The starting design is a nanobody set against a mostly helical patch of nitrogen regulatory protein P-II from Pseudomonadota. All structures and changes in binding described here are computed predictions rather than measurements.

Target sequence: MKEIKAFIHRNRVADVVHALRAAGFNNISVVDVKGMLKALDSREEQYSIEIGEKVIAEAKLELVCAADQVDLAVEVIRKNARTGRRHAGSIYVTGIDAAFPIDG

Starting nanobody: QWQLVESGGGLVQAGGSLRLSCTASGFTSEIIGTGWYRQTAGNEREWVAFILSGDLTYYADSVKGRFTISRDNAKNTVYLQMNSLKPEDTAVYYCATTSEDTGDRLSWGQGTPVTVSS

This is the structural model for those sequences.
Amino acid sequence: MKEIKAFIHRNRVADVVHALRAAGFNNISVVDVKGMLKALDSREEQYSIEIGEKVIAEAKLELVCAADQVDLAVEVIRKNARTGRRHAGSIYVTGIDAAFPIDG
Amino acid sequence: QWQLVESGGGLVQAGGSLRLSCTASGFTSEIIGTGWYRQTAGNEREWVAFILSGDLTYYADSVKGRFTISRDNAKNTVYLQMNSLKPEDTAVYYCATTSEDTGDRLSWGQGTPVTVSS
């Protein structure tokens, strides 16, 4: 199994999530983050008093899927996360060594 | 009981074309998306193309510009038009689909073999 992490602009989250679910990807988590990654356009930076640095409002999208579905998931995210800007985010893929359900 | 039937595979020379069909029957709810995967012996299935309701399409980089996925809702059939075929396109091609009844699982056909000779 693989984990996919996508750091995307917050205003693209709904479209990306809907497209992923429509393609059969249902194990999705979304977290709001204050981004200092160079993957997003710096013109949207705002000062964060909490951090004391310039940040961008991003979302971190996390997805778990089978290895043979990674390429489809990545393309769904890439196509729907575009902002029309040079830098619209980043996608990282990592392996999962073990997974354990929490029943109850 | 639902069924997916692939057809249109065969032997073709490099540079040639084939059109694969995937016909769905027996599904009790709307098919949300349909795609094509391919597999060579000893390897994992490789995603090729996917089409969602509303005709939003996605393609693997290896087939962009050569393959086109389309759908005929009246026939519950999805097509994969494969042009400019290369020997590396040789594989068993599988249709896979999602519906509201199947949740996040793909439902698979039995596959149609495609051989591209040099």
């Amino acid at each position: 199994m693989k984990e996919i992490k996508a750091f995307i602009h917050r205003n693209r989250v709904a479209d990306v999530v809907h497209a992923l679910r429509a393609a059969g990807f249902n194990n999705i988590s979304v977290v709001d983050v204050k981004g200092m990654l160079k993957a997003l356009d710096s013109r949207e930076e705002q000062y964060s008093i909490e951090i004391g640095e310039k940040v961008i409002a991003e979302a971190k999208l996390e997805l778990v899927c089978a290895a043979d579905q990674v390429d489809l998931a990545v393309e769904v995210i890439r196509k729907n996360a575009r902002t029309g800007r040079r830098h619209a985010g980043s996608i990282y893929v990592t392996g999962i060594d073990a997974a354990f359900p929490i029943d109850g | 009981q639902w069924q997916l039937v692939e057809s249109g595979g065969g032997l073709v020379q490099a540079g040639g074309s084939l059109r694969l069909s995937c016909t769905a029957s027996g599904f009790t709810s709307e098919i949300i998306g349909t795609g094509w995967y391919r597999q060579t012996a000893g390897n994992e299935r490789e995603w090729v193309a996917f089409i969602l309701s509303g005709d939003l399409t996605y393609y693997a980089d290896s087939v962009k510009g050569r393959f086109t996925i389309s759908r005929d809702n009246a026939k519950n059939t999805v097509y994969l038009q494969m042009n400019s075929l290369k020997p590396e396109d040789t594989a068993v091609y599988y249709c896979a689909t999602t519906s509201e009844d199947t949740g996040d699982r793909l439902s698979w056909g039995q596959g149609t073999p495609v051989t591209v000779s040099s």

Numbering runs sequentially along each chain, not by an antibody scheme, and residues belong to the binder unless marked as the target's. I32 in CDR1 rests on target A22, and L52 in CDR2 covers target A22 and A23. Framework W47 and CDR2 residues F50 and Y58 lie along the target helix spanning D71 to N80, where framework K64 forms a salt bridge with target E75.

Q: D104 in CDR3 lies against target loop residue N26. What does D104G do?

A: Predicted binding is essentially unchanged, and the starting design remains the parent sequence. Glycine only grazes target G24 and N26, which suggests that the aspartate contact has little net value.

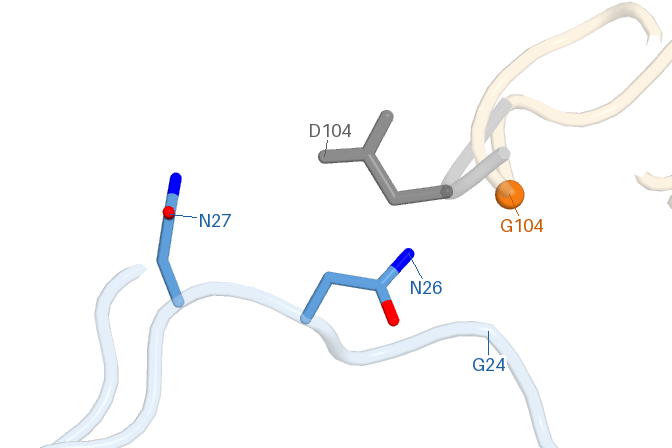
D104G near target G24, N26 and N27, with the old side chain gray, the new residue orange and target residues blue. The close-ups each come from a single predicted structure, whose polar contacts are dashed; the text follows the consensus of the predictions, so the two can differ.

Q: How does D104S, which puts a small hydroxyl group in place of the same acid beside target N26, compare?

A: It ranks higher and becomes the parent sequence. The backbone of S104 hydrogen-bonds to target Q69, and framework Y37 gains a hydrogen bond to that residue too. Glycine also removes the charge, so serine may help by favoring a different loop shape.

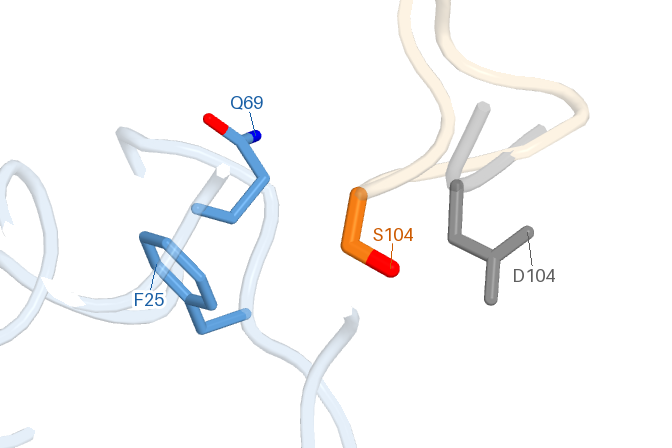
D104S with target F25 and Q69, the old binder laid onto the new pose.

Q: In CDR3, G103 brushes target G24 and L106 sits against target Q69. What follows from G103L/L106V?

A: The pair is predicted to impair binding and is dropped. L103 makes only glancing contact, the shorter V106 has no stable partner, and the hydrogen bonds from Y37 and S104 to target Q69 disappear. Disruption there is a plausible cause, though this variant cannot separate the edits.

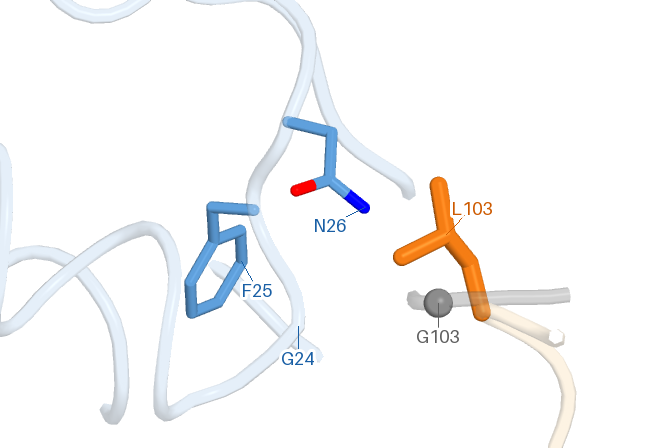
G103L beside target G24, F25 and N26.

Q: Y58 lies across target L72, E75, V76 and K79. How does Y58W, a larger aromatic, fare?

A: It ranks far lower, so tyrosine stays. The variant cannot be placed reliably on the target. The double ring may be too bulky for this stretch of helix, but there are no dependable contacts to confirm that.

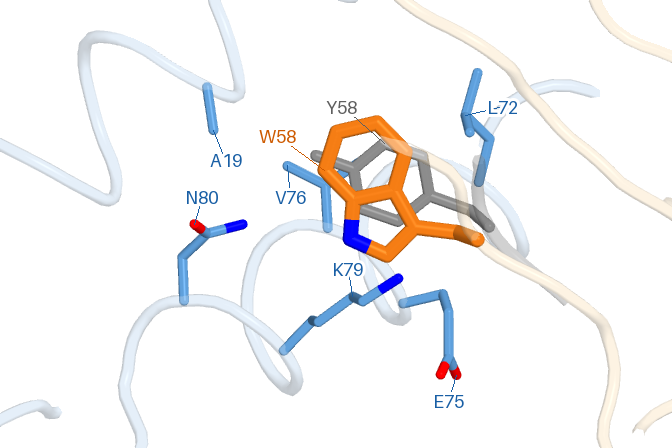
Y58W among target A19, L72, E75, V76, K79 and N80.

Q: In the parent sequence, I32 now touches target A23. What is the effect of I32L?

A: Predicted binding is improved, and the edit is carried forward. The binder shifts, bringing L32 onto target A22, Y37 against target Q69, F50 onto target A23 and L52 onto target A19. It gives up the Y58 contact with target L72, a D61 salt bridge to target R78 and the S104 bond to target Q69. Moving the side-chain branch outward may let the nonpolar residues settle more closely over the target's alanines.

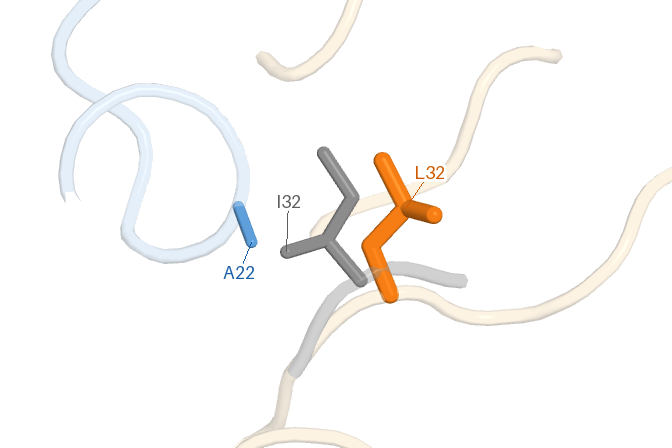
I32L at target A22, with the old binder superimposed on the new pose.

Q: T98 in CDR3 touches target A22 and hydrogen-bonds to its backbone. What happens with T98V, which exchanges the hydroxyl for a methyl group?

A: The variant ranks about level with the parent sequence and is not kept. Valine cannot make the hydrogen bond but lies against target A22, A23 and G24, so broader packing may offset the loss.

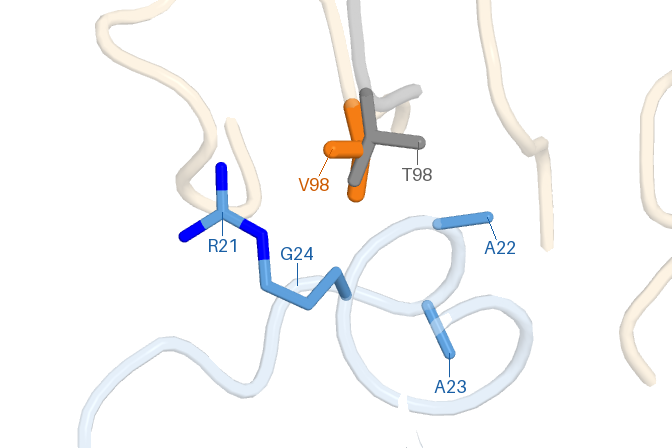
T98V alongside target R21, A22, A23 and G24.

Q: R105 in CDR3 has only marginal contact with target N26. Where does R105A rank?

A: It ranks lower, and arginine is retained. Alanine has no lasting contact and the binder moves, separating L32 from target A22, Y37 from its packing against target Q69, and F50 from target A23. Arginine may support the binding orientation indirectly, since its own contact explains little.

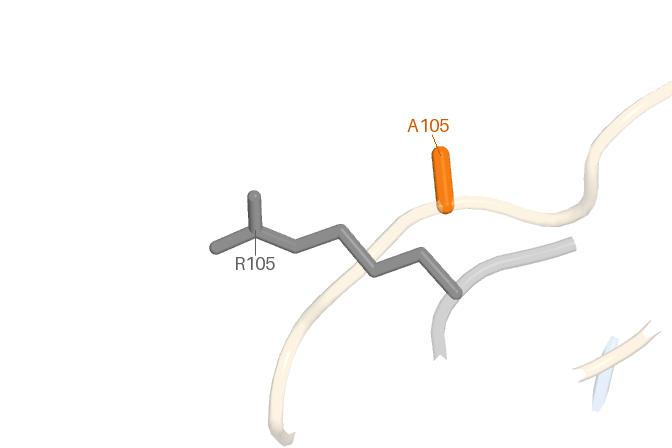
R105A with the old binder laid onto the new pose and no target residue near enough to draw.

Q: G33 in CDR1 just reaches target A22. What comes of adding a side chain with G33N?

A: Predicted binding is greatly reduced, so glycine stays. Asparagine touches target A22 and hydrogen-bonds to its backbone, but L32 and T98 both lose their packing there. The new side chain probably crowds out neighbors that are worth more than the added bond.

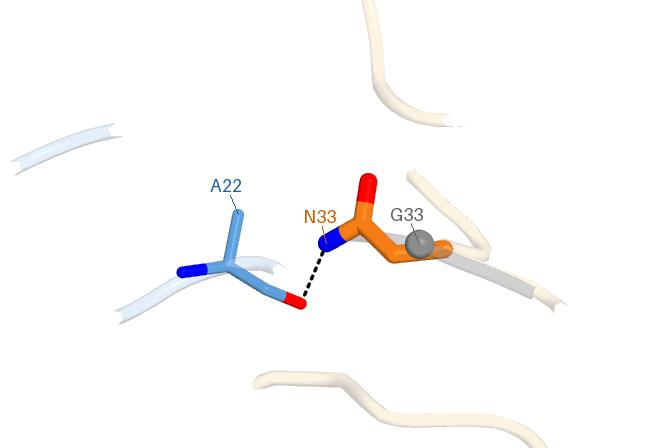
G33N next to target A22.

Q: Y58 currently rests on target E75, V76 and K79 and hydrogen-bonds to target N80. What does Y58T do?

A: The edit is predicted to impair binding severely and is discarded. Threonine still meets target E75 and K79 but loses target V76 and N80. Although it has a hydroxyl, it apparently lacks the reach and broad surface of the tyrosine ring.

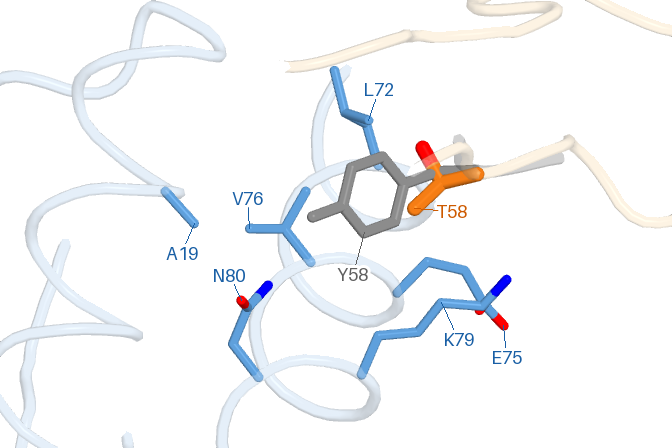
Y58T with target A19, L72, E75, V76, K79 and N80.

Q: G103 now skims target N26. How does G103L behave on its own?

A: Predicted binding is about unchanged, and the parent sequence stands. Leucine likewise only skims target N26. This points toward L106V as the costly part of the earlier pair, although the parent sequence has changed since then.

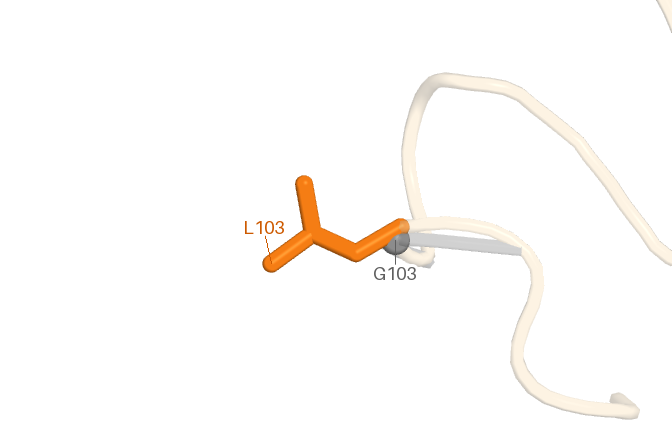
G103L, with no target residue close enough to be shown.

Q: F50 contacts target A23 and L72, spanning the two helices. What is the result of F50R?

A: The variant ranks far lower and is set aside. No reliable bound arrangement emerges. A likely reason is that a charged, flexible arginine is a poor substitute for a flat ring on these nonpolar side chains.

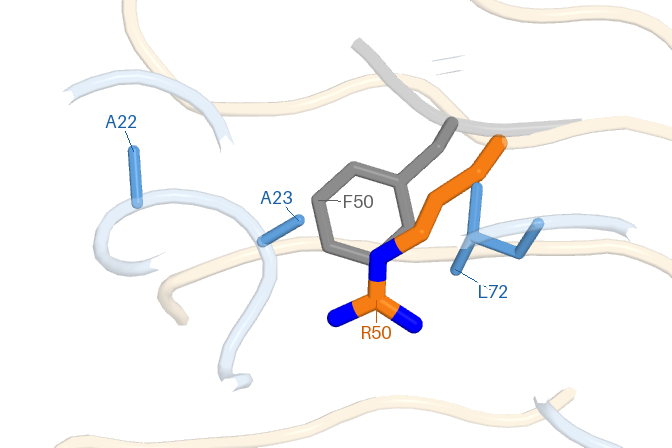
F50R near target A22, A23 and L72.

Q: L56 in CDR2 grazes target N80, while T98 touches target A22 and bonds to its backbone. How does L56Q/T98V compare?

A: The pair is predicted to improve binding, and both edits enter the parent sequence. Q56 has no persistent target contact, and V98 rests on target G24. Glutamine may suit an exposed position better than leucine, but the contacts do not explain the gain.

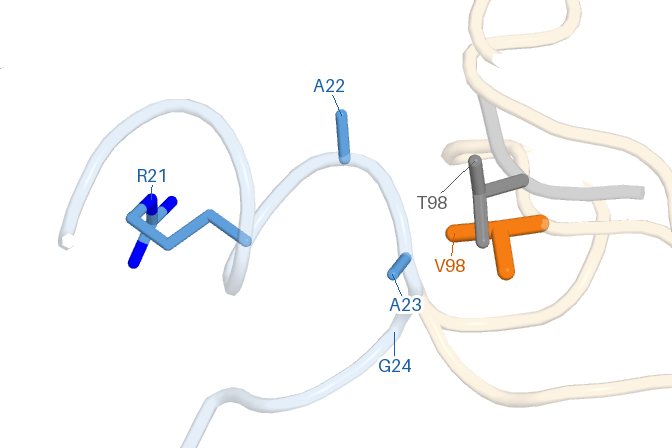
T98V, one edit of the pair, with target R21, A22, A23 and G24.

Q: Y58 lies on target E75, V76 and K79 and bonds to target N80, while the backbone of S104 now hydrogen-bonds to target N26. What is the effect of Y58L/S104G?

A: Predicted binding is sharply reduced, and neither edit is kept. The variant has no trustworthy placement from which to read contacts. Leucine offers neither a ring nor a hydroxyl, and the earlier results at position 58 make Y58L the stronger suspect, though glycine could also loosen CDR3.

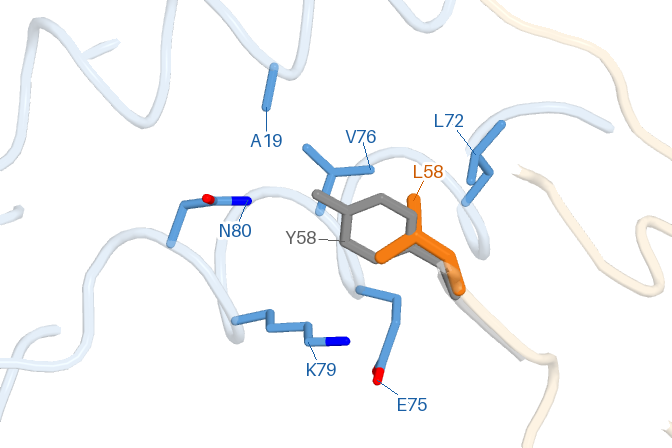
Y58L with target A19, L72, E75, V76, K79 and N80, the variant laid onto the earlier design's pose.

Q: With Q56 in place and V98 against target G24, what does the reversal V98T do?

A: It leaves predicted binding roughly unchanged, and valine is kept. Threonine recovers its contact and hydrogen bond with target A22. The two residues rank alike with either leucine or glutamine at position 56, so L56Q is the likelier source of the gain from L56Q/T98V.

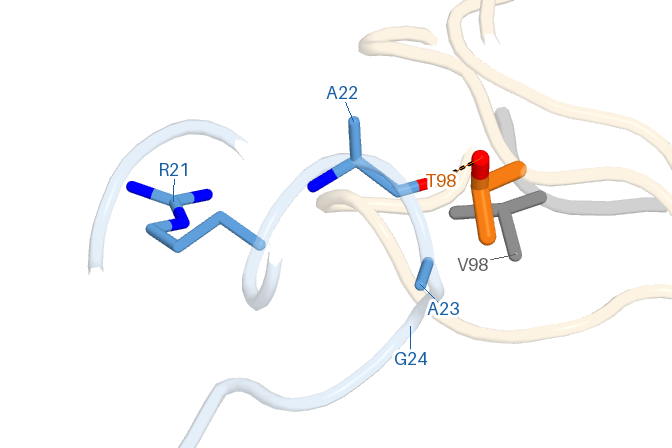
V98T beside target R21, A22, A23 and G24.

Q: D55 in CDR2 has no regular partner on the target, and S104 bonds to target N26 through its backbone. How does D55G/S104F fare?

A: It ranks lower, leaving the parent sequence as it is. G55 also lacks a partner, F104 preserves the backbone bond, and D61 is no longer close to the like charge of target E75. None of this accounts for the decline. A more flexible CDR2 or an exposed phenyl ring could be responsible, but the two cannot be told apart here.

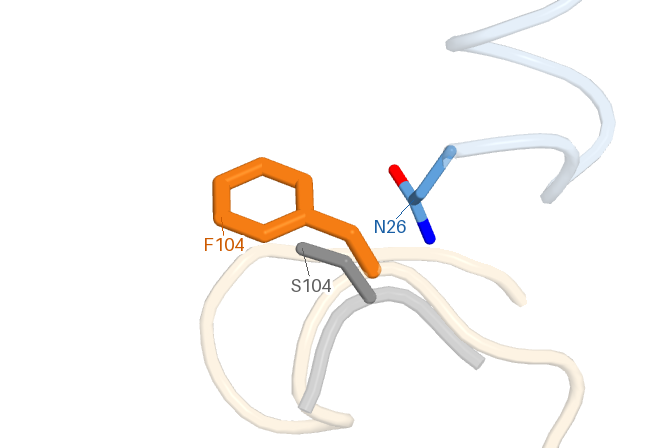
S104F next to target N26.

Q: L32 sits on target A22, and Y58 keeps its contacts with target E75, V76, K79 and N80. What follows from L32Y/Y58D?

A: The pair ranks far lower and is dropped, with no dependable model of the complex. Aspartate removes the ring and would put a negative charge near target E75, while tyrosine may crowd target A22. Either edit or both could cause the loss.

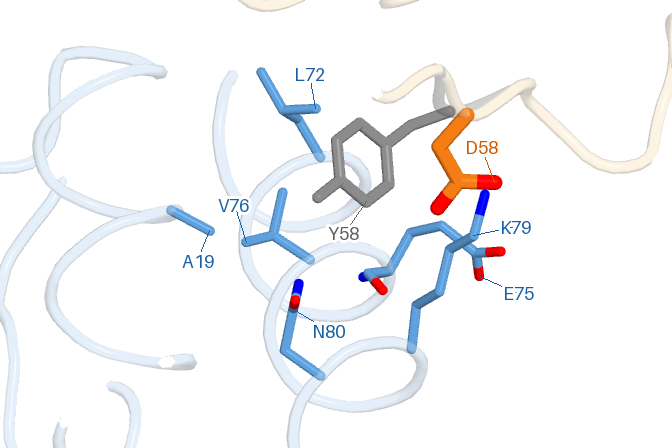
Y58D among target A19, L72, E75, V76, K79 and N80, with the variant superimposed on the earlier design's pose.

Q: L32 touches target A22, and L52 covers target A19, A22 and A23. Where does L32R/L52F rank?

A: It ranks far below the parent sequence and is not carried forward. R32 still reaches target A22 but comes close to target R21, F52 covers the same alanines as leucine, and Y37 loses its packing on target Q69. Repulsion between the arginines is a plausible cause, although the extra bulk at position 52 may contribute.

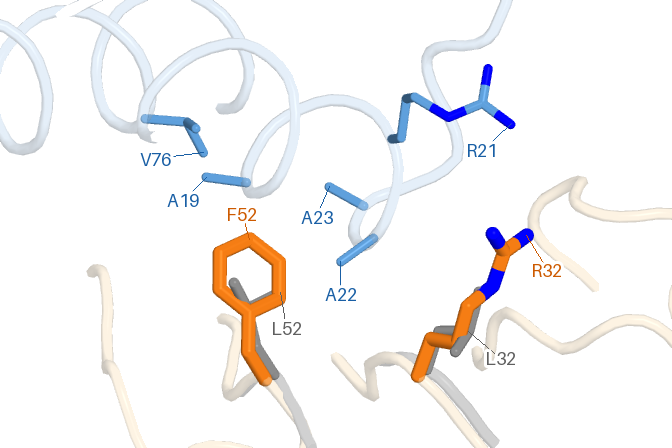
L32R and L52F with target A19, R21, A22, A23 and V76.

The best design overall carries I32L/L56Q/T98V/D104S. It ranks far higher than the starting design, and its interface is predicted with moderate confidence.

Final nanobody: QWQLVESGGGLVQAGGSLRLSCTASGFTSEILGTGWYRQTAGNEREWVAFILSGDQTYYADSVKGRFTISRDNAKNTVYLQMNSLKPEDTAVYYCATVSEDTGSRLSWGQGTPVTVSS

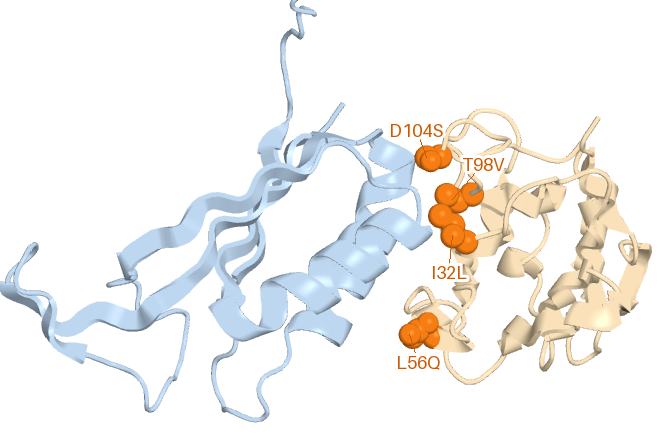
The whole final complex, with the target pale blue, the binder pale orange and the side chains that differ from the start as orange spheres.

The predictions favor a binder that covers the target's small nonpolar residues with closely fitting hydrophobic side chains. L32 and L52 lie over the patch formed by target A19, A22 and A23, F50 bridges target A23 and L72, and W47 rests on target D71, L72 and E75. Tyrosine is preferred at position 58, with its ring along the helix and a hydrogen bond to target N80, and every variant that replaces it ranks far lower. Around this core, Y37 bonds to target Q69, the T57 backbone bonds to target K79, and K64 pairs with target E75, though these positions, like W47, are not varied.

At the edges, the predictions favor serine at 104, arginine at 105, and probably glutamine at 56 and leucine at 106. Position 98 accepts threonine or valine, and position 103 accepts glycine or leucine. They argue against arginine at 50 and probably at 32, and against filling the space at G33 with asparagine, whose added hydrogen bond comes with lost packing on target A22.